# Nanobody replacements against Hydrophobic W protein

The target is Hydrophobic W protein from Eubacterium aggregans, possibly a single domain of it.

Target sequence: MDSQGYDIGVEYKTHVENIGWQDVKSNEELSGTFGQSLRLEAIQISLTGADADKYDIYYQVHAQNYGWLGWGKNGESAGTEGFGYRLEAIKIVVVPKGSDAPAIDSTLLPFYKK

Starting nanobody: EVQLVESGGGLVQAGGSLGLSCSASGLISSIISYGWYRQAPGKQREFVARIIGEIVTGYADTVKGRFTISRDNAKNTVYLQMNSLKPEDTAVYYCSSLSLDGRQYWGQGTLVTVSS

Predicted starting complex, target first:
């Protein structure tokens, strides 16, 4: 074992306004095949790979009109659905399983559905 | 929009070491992950290393144990330390980022030449 992290990838799904949840994407499936700017409203992020179950991934997003939402975890939705509010920014923290969750810095939920 | 600029490429003898840097600017708060890729003459661009948050999430088999990806969040800079270099490591090295808009951004690349 010769480095930080071993066999961990990510996959994610995005919700696009008026279209819905999209197919799963991964880092190895280059997003350069998206040619168009779409209004992304929500995201679900999961760890993959042989070492995925040794870590937790947390993420919070800045959503239009809501600001920073709370932390989502391990595939949970972050962002909004049904409002037409775009994702504007993201913070991602990966920690060993069993570690404390990131400090709470928002009173909002990670996800809101209209 | 994200802009990525690589630096640190050059000529190095086999067995030697070289460190690359990648400076990110623009809408960096939308970046999900950073990575390094490389392209040798006449070959397809190939994955080298990836980092998400503070966790290194992968290396290509051909570089494991020799290369190390890291980042400095305060400087918005990603590094690739390359040790025990081989002539087969000769390539243009590209920094890459994946962003919330679903796009992957690329730097212009920096040439690394490893002589035998």
């Amino acid at each position: 074992m010769d480095s930080q992290g071993y066999d961990i990838g990510v996959e994610y799904k995005t919700h696009v306004e008026n279209i819905g949840w999209q197919d799963v994407k991964s880092n190895e499936e280059l997003s350069g095949t998206f040619g168009q700017s779409l209004r992304l409203e929500a995201i679900q992020i999961s760890l993959t790979g042989a070492d995925a179950d040794k870590y937790d991934i947390y993420y919070q997003v800045h959503a239009q009109n809501y600001g920073w939402l709370g932390w989502g975890k391990n595939g949970e939705s972050a962002g909004t659905e049904g409002f037409g509010y775009r994702l504007e920014a993201i913070k991602i923290v990966v920690v060993p399983k069993g570690s404390d969750a990131p400090a709470i810095d928002s009173t909002l939920l990670p996800f809101y559905k209209k | 929009e994200v802009q990525l600029v690589e630096s640190g490429g050059g000529l190095v003898q086999a067995g030697g070491s070289l460190g690359l840097s990648c400076s990110a600017s623009g809408l960096i708060s939308s970046i999900i992950s950073y990575g390094w890729y490389r392209q040798a003459p006449g070959k397809q661009r190939e994955f080298v290393a990836r980092i998400i948050g503070e966790i290194v999430t992968g290396y290509a088999d051909t570089v494991k144990g020799r290369f190390t990806i890291s980042r400095d969040n305060a400087k918005n800079t990603v590094y690739l330390q390359m040790n025990s270099l081989k002539p087969e490591d000769t390539a243009v090295y590209y920094c890459s980022s994946l962003s919330l808009d679903g796009r992957q951004y690329w730097g212009q690349g920096t040439l690394v030449t490893v002589s035998s």

The site combines largely hydrophobic strand residues, including V10, Y12, I43, I45, I90, I92 and V94, with loops bearing N27, E28, E29, L30 and L40. Numbering is sequential along each chain and follows no antibody scheme.

All structures and outcomes here are computed, not measured in experiments. Each variant is built on and compared with the incumbent, the best design so far.

## Q104->R

Binder Q104 in CDR3 grazes target L30, S31 and G32. With arginine here, predicted affinity is essentially unchanged, and the starting design stays. R104 hydrogen-bonds to the target N27 backbone, a bond that may do little more than replace one to water.

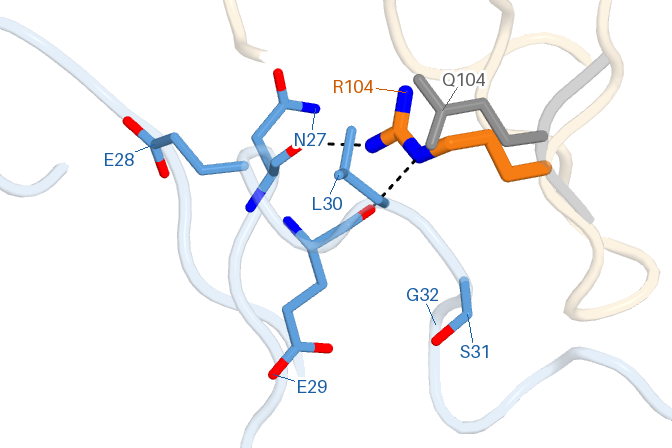
Q104->R near target N27, E29 and L30, with the old side chain gray, the new one orange and target residues blue. In every panel, a dashed line is a polar contact in that particular model; the text follows the consensus of the predictions, so the two can differ.

## I32->M, I52->F, G102->L and Q104->R

Binder I32 in CDR1 rests on target I92, and I52 in CDR2 on target V10. In CDR3, G102 skims target L40, while Q104 makes only the light contacts above. The variant outperforms the start in silico and becomes the incumbent.

The pose shifts. M32 lies against target I43 and I90, and F52 spans target V10, N27, I45 and I92. L102 meets target T14 and L40 and forms a backbone hydrogen bond with target T33, while R104 bonds to the target backbone at N27, E29 and L30. Fuller coverage of nonpolar surface probably helps, though no single replacement can be credited.

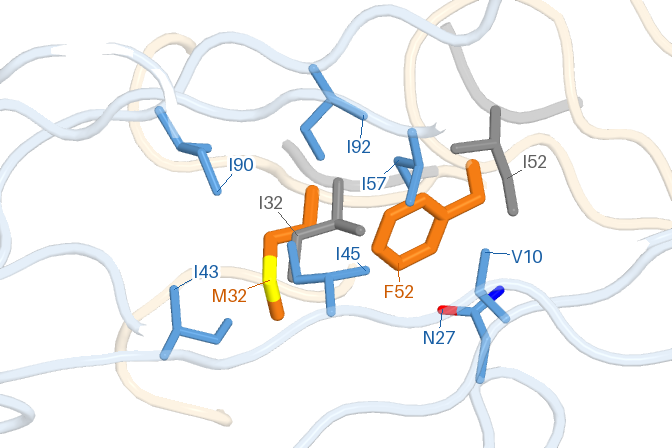
I52->F and I32->M among target V10, I43, I45, I90 and I92.

## I31->R, V56->L, L102->Y and R103->M

Binder I31 brushes target I90, V56 contacts target I8, G9 and V94, L102 covers target T14 and L40, and R103 leans on target Q36. Predicted affinity is far lower, so the incumbent stays. The model cannot place this variant reliably, leaving no contacts to explain the loss.

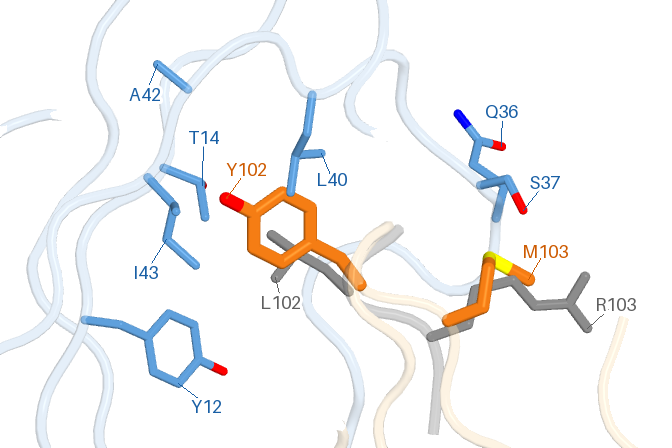
L102->Y and R103->M laid onto the incumbent's pose, near target T14, Q36 and L40.

## F52->H and L102->H

Histidines replace binder F52, which touches target V10, N27, I45 and I92, and L102, which touches target T14 and L40. The pair scores below the incumbent and is dropped.

H52 hydrogen-bonds to target Y12 and H102 to target T14, but H52 no longer reaches target I45 or I92, and binder M32 loses target I43. The new polar bonds apparently fail to repay the lost hydrophobic packing.

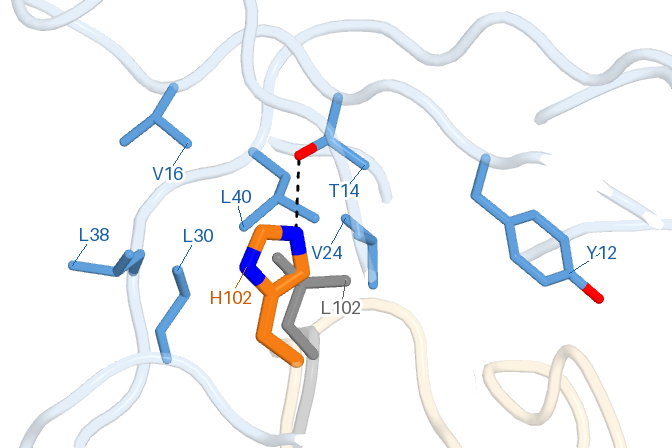
L102->H beside target T14, V24 and L40.

## S29->Y, M32->Y, F52->L and I55->V

Binder S29 pairs backbone to backbone with target I90, M32 and F52 cover the strand isoleucines, and I55 contacts target S3 and V94. This combination is expected to reduce affinity sharply and is discarded. No dependable pose emerges, so crowding by the CDR1 tyrosines is only a guess.

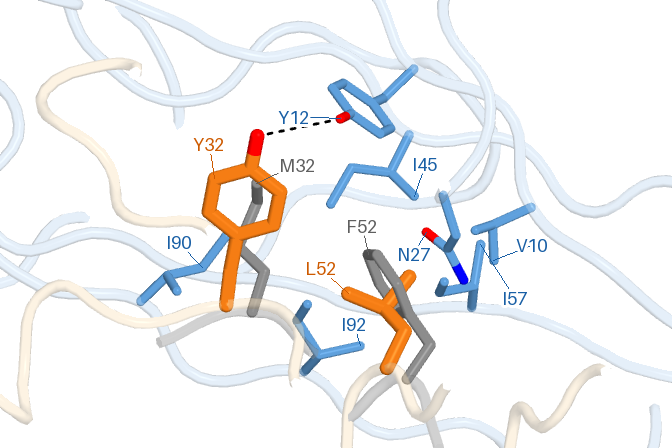
F52->L and M32->Y with target V10, Y12, I45 and I92.

## L100->I

Binder L100 in CDR3 sits against target L87, A89 and I90. Predicted affinity is higher with isoleucine, which joins the incumbent. I100 keeps target L87 and I90 and trades A89 for V61. Since the side chains are equal in size, branching nearer the backbone probably fits this hydrophobic patch better.

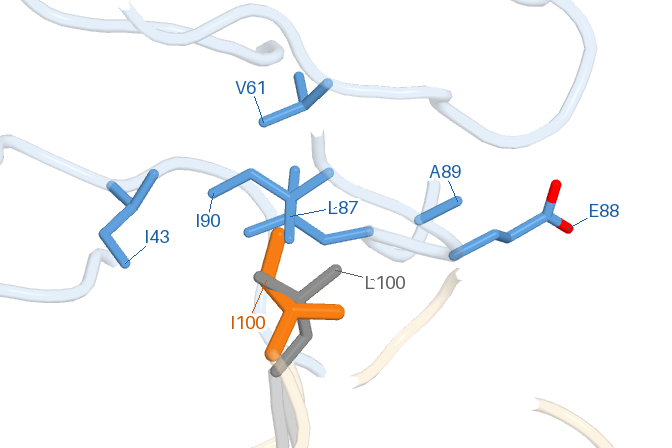
L100->I among target V61, L87, A89 and I90.

## S30->T, I31->G, Y59->H and D101->N

These binder residues make only glancing contacts: S30 with target E88 through I90, I31 with target I90, Y59 with target S3, and D101 with target L40. The variant underperforms in silico and is set aside.

The new residues add no firm contact. As the pose shifts, binder S29 loses its bond to target I90, I100 leaves target V61, and L102 leaves target T14. Peripheral residues may help hold the loops in position.

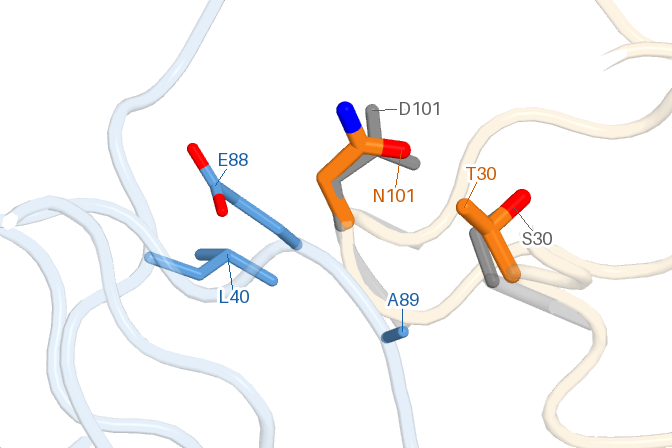
S30->T and D101->N near target L40, E88 and A89.

## T57->S, G58->S, L98->F and R103->Y

Binder T57 grazes target D2 and I8, L98 rests on target Y12, and G58 and R103 have no stable partner. Together the replacements score below the incumbent, which stays. F98 still meets target Y12 and the others touch the target only lightly, so the contacts do not explain the decline.

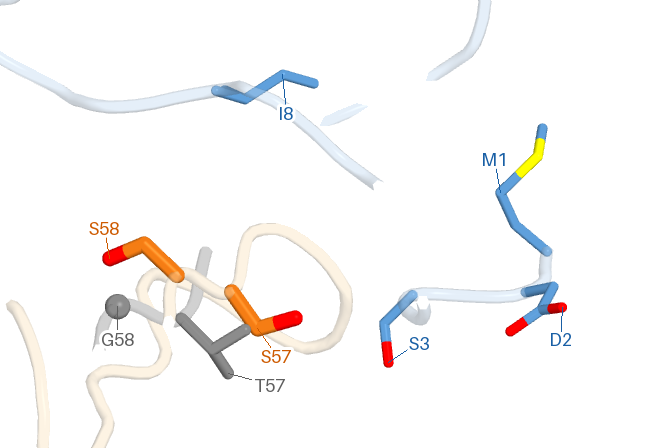
T57->S and G58->S near target D2, S3 and I8.

## M32->W

Binder M32 nestles among target I43, I90 and I92. Tryptophan is expected to reduce affinity, and methionine is retained.

W32 adds target Y12 and I45, but the pose moves, separating binder I100 from target V61 and L102 from target T14. The rigid, bulky ring seems to gain local contact at the expense of CDR3.

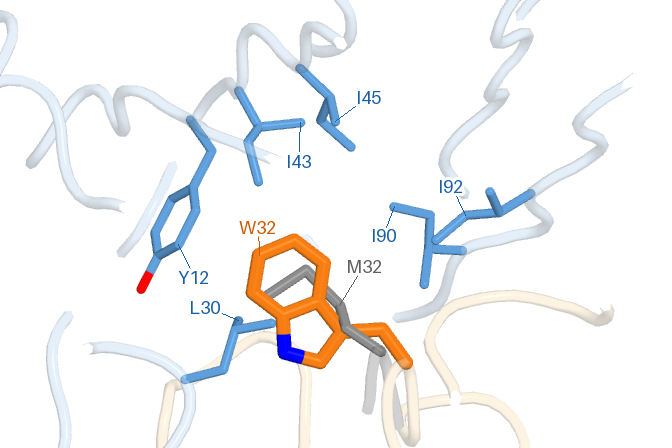
M32->W among target Y12, I43, I45, I90 and I92.

## M32->I, F52->I, I100->L and R103->E

Binder M32, F52 and I100 cover the target's hydrophobic surface, including I43, I45, V61 and I92, while R103 has no lasting contact. The variant scores far below the incumbent and is dropped.

In a shifted pose, I32 only skims target I43 and I92, I52 keeps just target V10, and L100 loses target V61. E103 brushes target G35. Thinner packing is the likely cause, though the charge reversal may contribute.

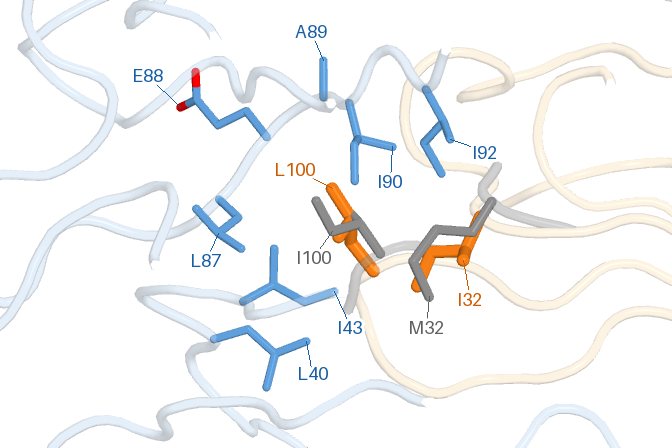
I100->L and M32->I with target I43, L87, I90 and I92.

## I31->V, R50->F, G53->N and I100->Y

Binder I31 and G53 lightly touch target I90 and I92, respectively. R50 hydrogen-bonds to target N27 and forms a salt bridge with target E28, while I100 meets target V61, L87 and I90. Predicted affinity is much lower, and nothing carries forward.

The nanobody docks differently. V31 has no stable contact, F50 lies on target V10, E28 and E29, and N53 bonds to the target V94 backbone. Y100 makes a backbone bond with target I90 but lacks isoleucine's packing, perhaps because the ring is too large.

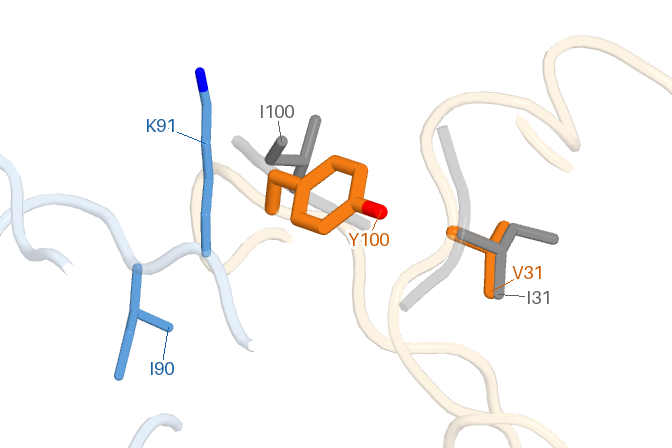
I100->Y and I31->V near target I90 and K91, with the old binder laid onto the new pose.

## R104->K

Binder R104 donates a hydrogen bond to the target E29 backbone. Lysine scores about level with it, so arginine stays. K104 makes the same bond, suggesting that either long, positive side chain serves.

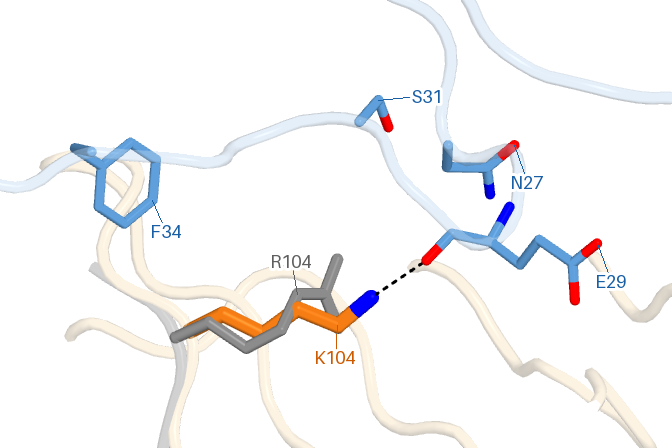
R104->K beside target N27, E29 and S31.

## L102->Y

In the incumbent, binder L102 contacts target Y12, T14, F34 and L40. The tyrosine variant underperforms in silico and is not kept. Y102 retains target Y12 and L40 and reaches K25, but gives up T14 and F34. Compact leucine probably follows this surface more closely than a flat ring does.

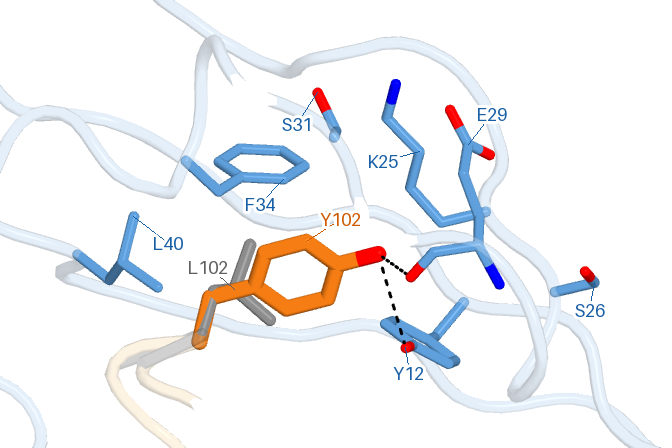
L102->Y among target Y12, K25, F34 and L40.

## R50->P and E54->N

In CDR2, binder R50 bonds with target N27 and E28, while E54 scarcely reaches target I92. The pair is expected to enhance affinity, and both replacements enter the incumbent.

P50 gives up the hydrogen bond and salt bridge. N54 lies against target V94 and hydrogen-bonds to its backbone, and binder T57 gains target G9, though V56 loses target I8. The gain may reflect the new contacts or stiffening by proline; neither replacement is tested alone.

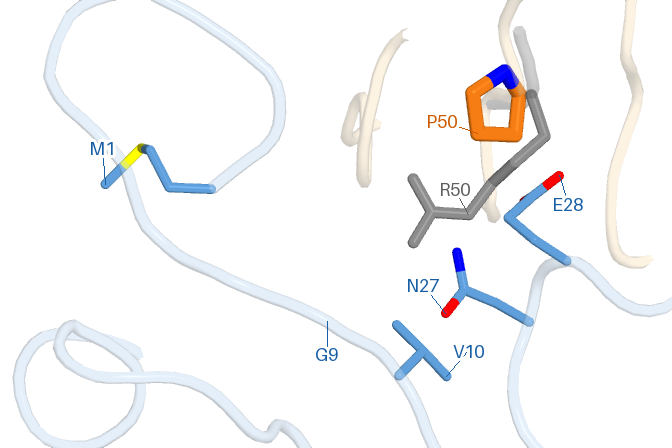
R50->P near target V10, N27 and E28.

## G58->D

Binder G58 in CDR2 has no consistent target contact. Aspartate leaves predicted affinity about the same, and glycine stays. D58 approaches the likewise negative target D7, a cost possibly offset by new CDR2 contacts with target M1, S3 and I8.

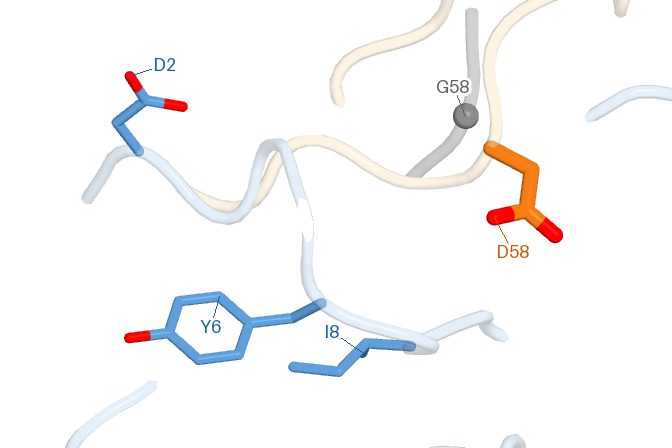
G58->D near target D2, Y6 and I8.

## S29->M, D101->E, L102->Q and R104->E

Binder S29 and R104 bond to the target backbone at I90 and E29, respectively. D101 grazes target L40, and L102 covers target Y12, T14, K25 and L40. The variant underperforms heavily in silico and is discarded.

The pose shifts, none of the new residues holds a contact, and binder M32 and N54 also lose packing. Polar Q102 plausibly suits its patch poorly, and E104 may be repelled by target E28 and E29.

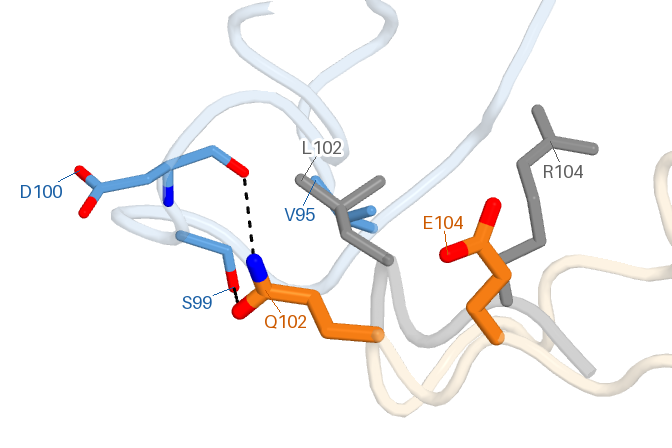
L102->Q and R104->E with target V95, S99 and D100, with the old binder laid onto the new pose.

## The resulting design

The best design carries I32->M, R50->P, I52->F, E54->N, L100->I, G102->L and Q104->R. Its predicted affinity is far higher than the starting nanobody's, and its interface is modelled with confidence.

Final sequence: EVQLVESGGGLVQAGGSLGLSCSASGLISSIMSYGWYRQAPGKQREFVAPIFGNIVTGYADTVKGRFTISRDNAKNTVYLQMNSLKPEDTAVYYCSSLSIDLRRYWGQGTLVTVSS

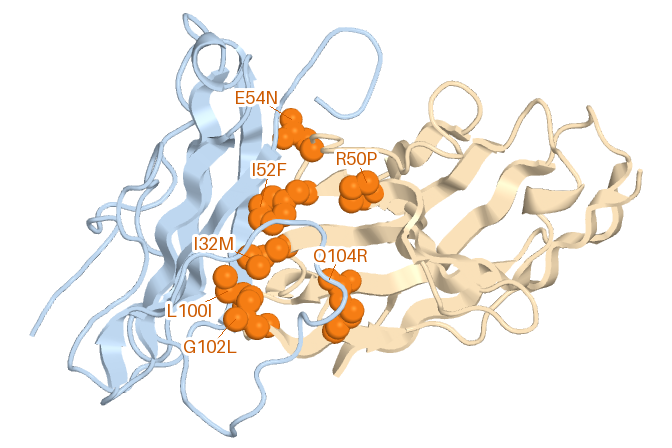
The whole complex, with the target pale blue, the binder pale orange and side chains that differ from the start as orange spheres.

## What this target wants from a binder

The predictions favor well-fitted hydrophobic side chains across the CDRs. Flexible M32 covers target Y12, I43, I90 and I92, and aromatic F52 spans target V10, I45 and I92. Branched I100 suits the patch at target L87 and I90, and L102 suits target Y12, T14 and L40. Single replacements support the choices at binder positions 32, 100 and 102, whereas F52 is supported only by combinations.

Around this core, the favored design hydrogen-bonds to the target backbone through the main chain of binder S29, through N54, and through position 104, where arginine or lysine serves. Binder L98 adds packing on target Y12, as do framework Y37 and W106 on target L30. The salt bridge to target E28 appears dispensable.

The predictions disfavor tryptophan at binder position 32, tyrosine at 102, and combinations that put polar residues at 52 or 102. They also caution against changing several peripheral residues together, or adding local contacts that pull another loop off the target.